Engineer: The target is an MTTase N-terminal domain-containing protein from a Gemmatimonadota bacterium: MRPDVMRDVAVVQYEFEAVGAPDGPHIALVTLGCDKNTVDSERILASSVGHGARVSSDVRRADVLIVNTCGFIQDAKEQSIETILDACDLKARGQLSAVVAVGCLVQRYKTELEHEIPEVDFLHGID

The starting binder is a nanobody, numbered sequentially along its chain: EVQLVESGGGLVQAGGSLRLSCVASGITSKRPMLAWYRQPPGNERDWVATIVRDKPYYADSVKGRFTVSRDNAKNTLYLQMNSLEPEDTATYYCWDFINDIWGQGTLVTVSS

The predicted pose of the binder on its target:
Amino acid sequence: MRPDVMRDVAVVQYEFEAVGAPDGPHIALVTLGCDKNTVDSERILASSVGHGARVSSDVRRADVLIVNTCGFIQDAKEQSIETILDACDLKARGQLSAVVAVGCLVQRYKTELEHEIPEVDFLHGID
Amino acid sequence: EVQLVESGGGLVQAGGSLRLSCVASGITSKRPMLAWYRQPPGNERDWVATIVRDKPYYADSVKGRFTVSRDNAKNTLYLQMNSLEPEDTATYYCWDFINDIWGQGTLVTVSS
């Protein structure tokens, strides 16, 4: 049996205790790229908690994974796409119920991502 | 350097079939992201088909008539086109999403 594919992904993420509704959907948030994405991730966290989610840094226990993408440079684009594909693998195995991609890669390439990775459940650009 | 070469286009009567190939070289990505697009004369490029982890996806206009497949040993993406219609007339392109590289295209003309 293959190990959890998310263990092979280089993810820059702050560890934090779960916040929000204890019986809500458990959302993990992965932030890629630059310091600006960290600020955007704090907004996403607050909005998710405000809508009844339990949010943490623990991908392994999550029902939903939100990937806050970066497409500013080629290496960040590739890392973001690989992270989304890894999340979709977890969904295909039944570990995740949903995969959400947000951020500047999505802002720039929403239509292409809808076509190229149609397994992503929700795509939202910046703002 | 990534290069994509499409082939297999030509002139075919309506109802006919063609098989297109896209041969990729210079790919260094862990999981290459290749898809088929087409550009009808005088129009913008439209998405046609993608294969993701062996699952194919199609534009509504080609679903049931076109089949996308992949041969990883040959780094080749295929598009089998059946029941061709004049509206399928276009230059067909392969696109590497990660590297933002297009092939030169292969022309498909479907006559009435």

Where does it sit?

Analyst: On a mostly helical surface, where the target's Ile81, Leu85 and Leu113 lie among acidic residues such as Glu82, Asp86, Asp89 and Glu116, beside a loop from Ile117 to Glu119. Nothing here is measured: all structures and binding effects are model predictions. Each variant is compared with the parent sequence, the best design up to that point.

Engineer: What does D54K in CDR2 do?

Analyst: Predicted binding is weaker. The binder's Asp54 has no stable contact with the target, and the lysine variant cannot be placed reliably, so the contacts offer no explanation.

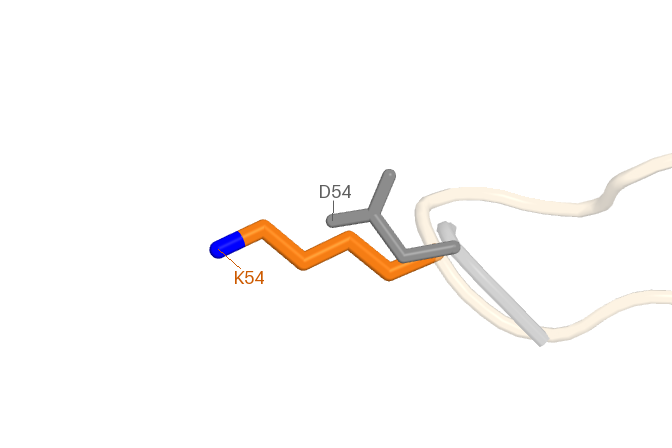
D54K, with no target residue near enough to draw; close-ups show old side chains in gray, new ones in orange and target residues in blue. These views use one predicted model apiece and draw its polar contacts as dashes; the text goes by what most predictions agree on, which may be fewer bonds.

Engineer: And D100Q in CDR3?

Analyst: It is inferior by the score. Asp100 only grazes the target's Lys77 and Tyr109, and with glutamine the pose is uncertain. A negative charge may be useful near that lysine.

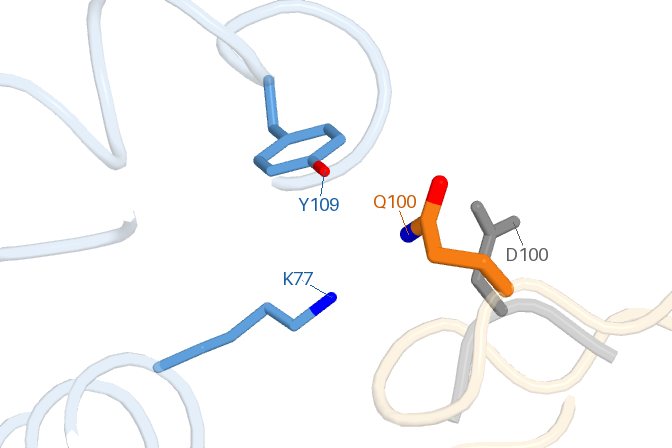
D100Q beside target Lys77 and Tyr109.

Engineer: What about R31V in CDR1?

Analyst: The modelled interface deteriorates, leaving no dependable pose. Arg31 forms salt bridges with the target's Glu82, Asp86 and Asp89, hydrogen-bonds to Glu82 and rests against Leu85. Short, neutral valine presumably cannot complement that acidic patch.

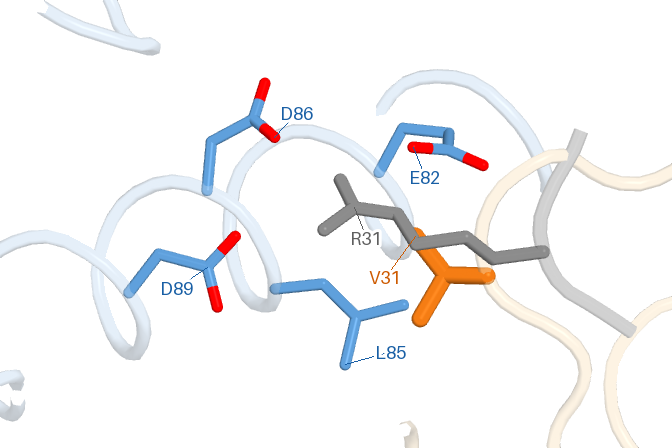
R31V laid onto the earlier pose, with target Glu82, Leu85, Asp86 and Asp89.

Engineer: How does T50W+F97L fare?

Analyst: Predicted binding is much weaker, and the placement is unclear. Thr50 in CDR2 only brushes the target's His115 and Glu116, while Phe97 in CDR3 nestles among Lys77, Ile81, Tyr109, Glu112, Leu113 and Glu116. Leucine may underfill that space, or tryptophan may crowd its own.

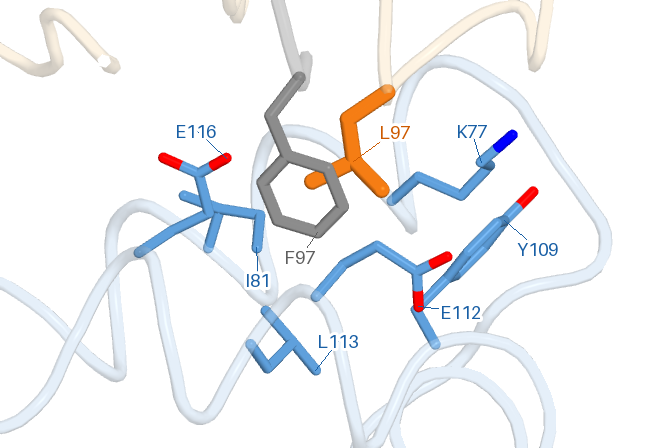
F97L amid target Lys77, Ile81, Tyr109, Glu112, Leu113 and Glu116.

Engineer: And T50M+I98Q?

Analyst: The modelled interface deteriorates sharply, with no reliable pose. Ile98 in CDR3 lies against the target's Glu78 and Ile81, and its backbone hydrogen-bonds to Gln74. Polar glutamine may suit that packing poorly, though the larger residue at binder position 50 could also be responsible.

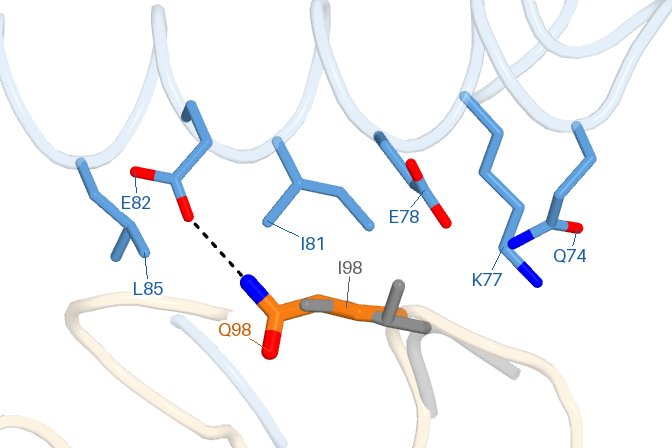
I98Q near target Gln74, Glu78 and Ile81.

Engineer: What comes of R31K+V52H?

Analyst: Predicted binding is much stronger, and this becomes the parent sequence. Lys31 gives up arginine's network and only skims the target's Glu78 and Glu82. In CDR2, where Val52 had little contact, His52 meets target Leu85 and hydrogen-bonds to Glu119 and the Glu116 backbone. The binder's Arg53 loses Glu119 but takes over Glu82, Asp86 and Leu85. The acidic patch thus keeps a partner, which may help, but neither replacement can be credited alone.

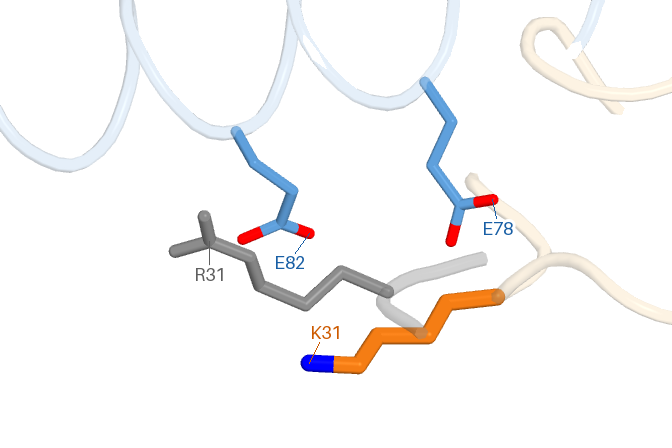
R31K with the old binder laid onto the new pose, near target Glu78 and Glu82.

Engineer: What about H52I+F97L?

Analyst: It is far inferior by the score. Ile52 still touches the target's Leu85 but cannot make histidine's hydrogen bonds. Leu97 retains target Lys77, Ile81 and Tyr109 but loses Glu112 and Leu113. Either loss could matter, and minor gains elsewhere do not compensate.

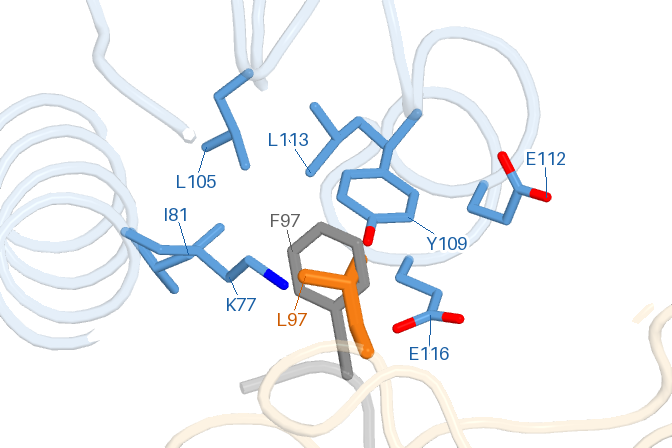
F97L with target Lys77, Ile81, Tyr109, Glu112 and Leu113.

Engineer: And R53K+I98L?

Analyst: Predicted binding is far weaker, and the pose becomes doubtful. Arg53's broad charged tip pairs with the target's Glu82, Asp86 and Asp89, which lysine may struggle to span. Leucine branches differently from Ile98 and may fit target Glu78 and Ile81 less well. The two effects cannot be separated.

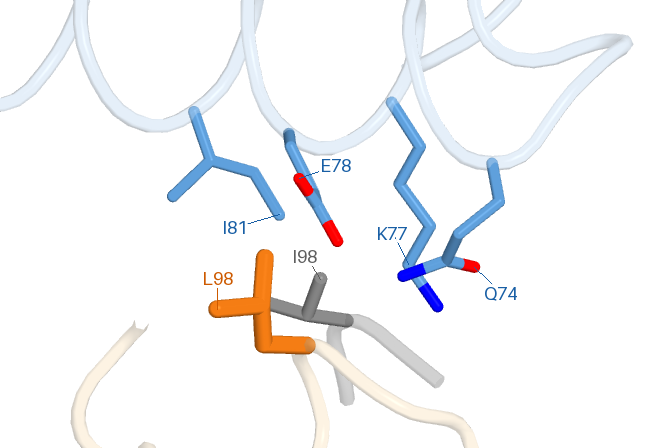
I98L beside target Gln74, Lys77, Glu78 and Ile81.

Engineer: What does H52Y do?

Analyst: It is about level by the score, so His52 stays. Tyrosine keeps a hydrogen bond to the target's Glu119 and lies along Ile117, Pro118 and Glu119, leaving Leu85 and the Glu116 backbone. Target Glu82 trades the binder's Arg53 for Lys30. Either polar ring seems acceptable here.

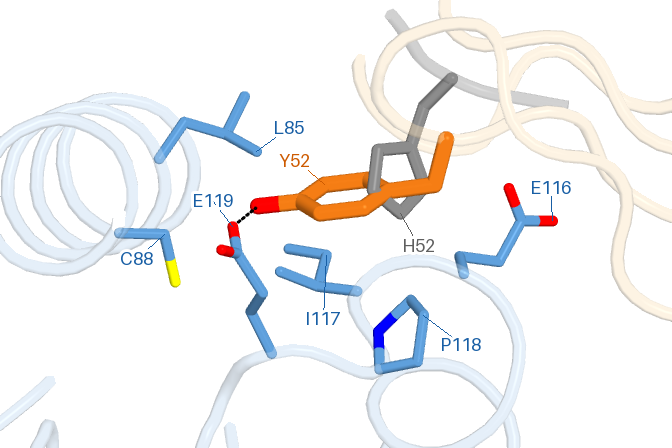
H52Y with the old binder laid onto the new pose, near target Leu85, Glu116, Ile117, Pro118 and Glu119.

Engineer: How about K30N in CDR1?

Analyst: The modelled interface deteriorates. Lys30 lightly touches the target's Asp75 and Glu78, whereas asparagine makes no lasting contact. Even a loosely placed positive charge may help near those acids.

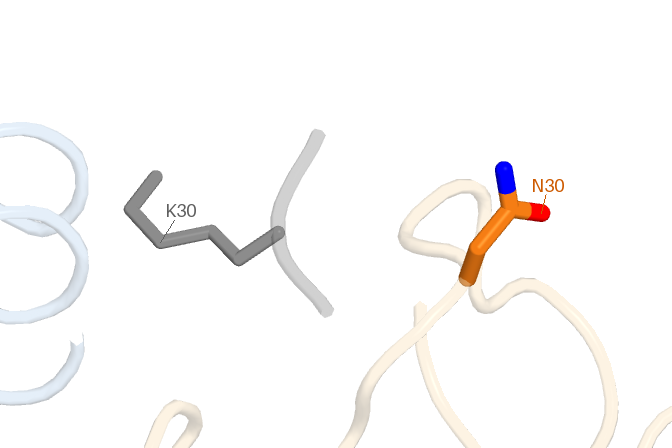
K30N with the old binder laid onto the new pose and no target residue near enough to draw.

Engineer: And Y57K in CDR2?

Analyst: It is superior by the score and is carried forward. Tyr57 lies against the target's Pro118 and Glu119, hydrogen-bonding to the latter. Lysine keeps the Pro118 contact and forms a salt bridge with Glu119, plausibly a better match for that exposed acid. The binder's His52 also shifts from target Leu85 and the Glu116 backbone to the Glu116 side chain.

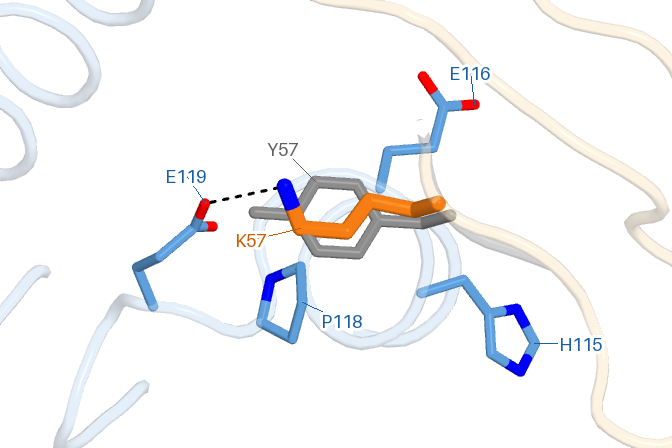
Y57K beside target Pro118 and Glu119.

Engineer: What happens with M33R+N99R?

Analyst: Predicted binding is much weaker, with no trustworthy placement. Met33 in CDR1 touches the target's Ile81, and Asn99 in CDR3 hydrogen-bonds to Gln74. Arginine might put a charge against the hydrophobic isoleucine or prove too bulky beside the glutamine.

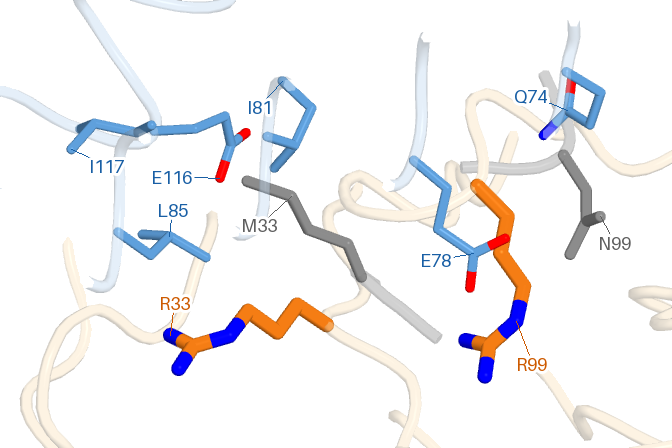
M33R+N99R with target Gln74, Ile81 and Leu85.

Engineer: And T50N?

Analyst: The modelled interface improves, and Asn50 joins the parent sequence. Like threonine, it rests against the target's Glu116, but its amide adds a hydrogen bond to that residue's backbone. The binder's Ala35 now meets Glu116 too, and Met33 reaches Leu85, suggesting a snugger fit.

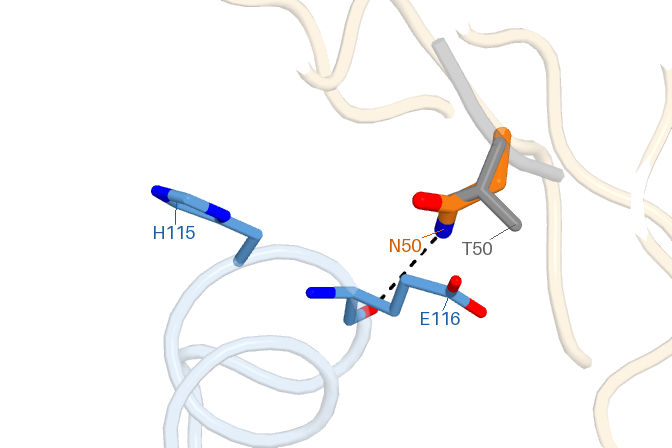
T50N beside target His115 and Glu116.

Engineer: What about N99L?

Analyst: It is greatly inferior by the score. Asn99 now only brushes the target's Gln74, and leucine packs against it. However, the binder's Met33, Ala35 and Phe97 lose target Leu85, Glu116 and Glu112, respectively. The new contact may come at the cost of shifting the binder.

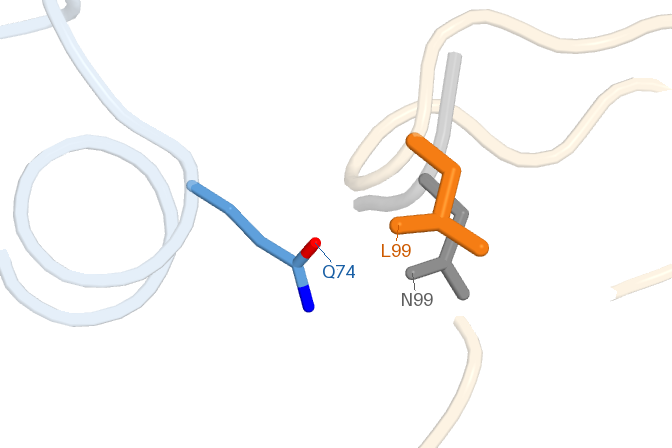
N99L beside target Gln74.

Engineer: How does M33H fare?

Analyst: Predicted binding is essentially unchanged, so Met33 remains. Histidine keeps the target's Ile81 and swaps Leu85 packing for a hydrogen bond to Glu82. The binder's Ile98 gains a backbone hydrogen bond to target Lys77, while Lys30 loses its salt bridge with Glu78. These changes appear to balance.

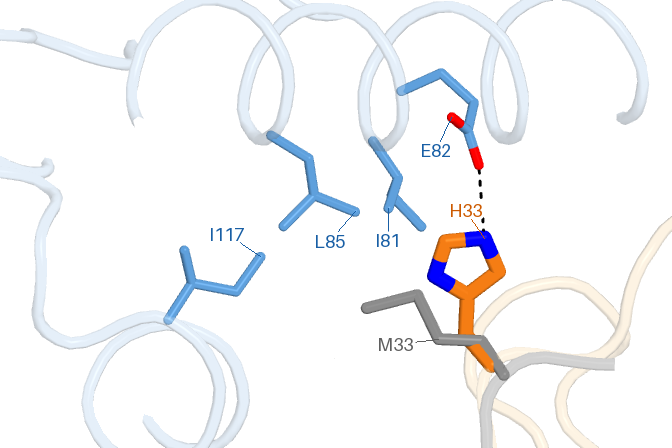
M33H with target Ile81, Glu82 and Leu85.

Engineer: And N50S+F97R?

Analyst: The modelled interface deteriorates greatly, and the pose is unresolved. Serine may be too short for Asn50's hydrogen bond to the target's Glu116 backbone. Arginine brings a charge where Phe97 contacts target Ile81, Tyr109 and Leu113. Either could account for the result.

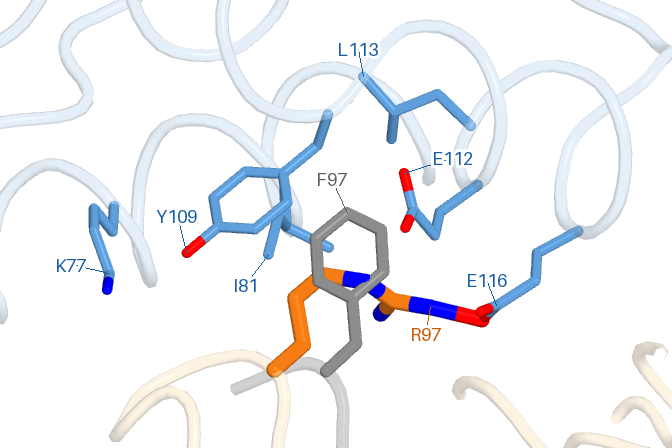
F97R amid target Lys77, Ile81, Tyr109, Glu112 and Leu113.

Engineer: What does K30L+D100N do?

Analyst: Predicted binding is far weaker, again without a dependable pose. In the parent sequence, Lys30 pairs with the target's Glu78, while Asp100 pairs with Arg108 and hydrogen-bonds to Tyr109. Neutral side chains cannot keep those salt bridges, a likely cause, since removing either charge alone was also unfavorable in earlier backgrounds.

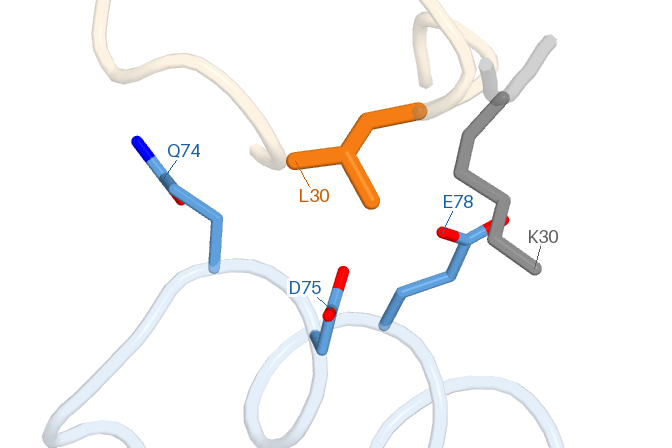
K30L near target Gln74, Asp75 and Glu78.

Engineer: Which design is best overall?

Analyst: The one carrying R31K+T50N+V52H+Y57K, with a confidently modelled interface and much stronger predicted binding than the start: EVQLVESGGGLVQAGGSLRLSCVASGITSKKPMLAWYRQPPGNERDWVANIHRDKPKYADSVKGRFTVSRDNAKNTLYLQMNSLEPEDTATYYCWDFINDIWGQGTLVTVSS

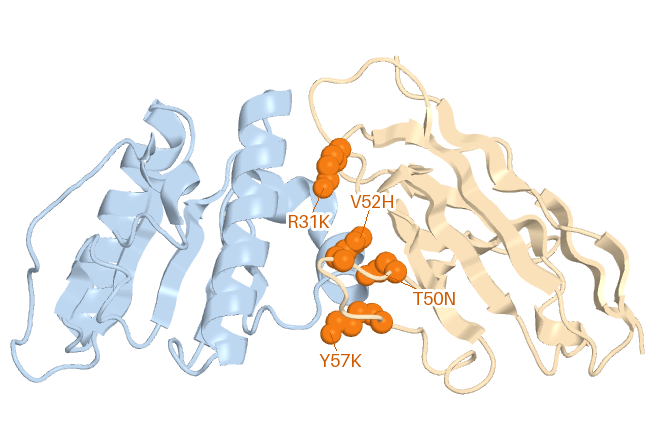
The final complex, with the target in pale blue, the binder in pale orange and side chains that differ from the start as orange spheres.

Engineer: What does this target want from a binder?

Analyst: The predictions favor a hydrophobic center ringed by matching charges. The binder's Phe97, Ile98 and Met33 cover the patch around the target's Ile81, with Trp95 against Tyr109 and Trp47 against His115. Every variant altering Phe97 or Ile98 does much worse, although each carries another replacement too.

Around that center, they favor positive binder residues facing target acids: Arg53 at Glu82, Asp86 and Asp89, Lys55 at Asp89, Lys57 at Glu119 and Lys30 at Glu78. The binder's Asp100 supplies the opposite charge for target Arg108. Target Glu116 takes hydrogen bonds from the binder's Tyr37, Asn50 and His52. Tyrosine serves about equally at binder position 52, as does histidine at 33.

The predictions argue against neutralizing binder positions 30, 31 or 100, and against leucine at 99. Bulky residues at 50 and arginine at 33, 97 or 99 are suspect, though seen only in pairs. Extra positive charge is no general remedy either, as D54K shows: it appears to help where a target acid is within reach.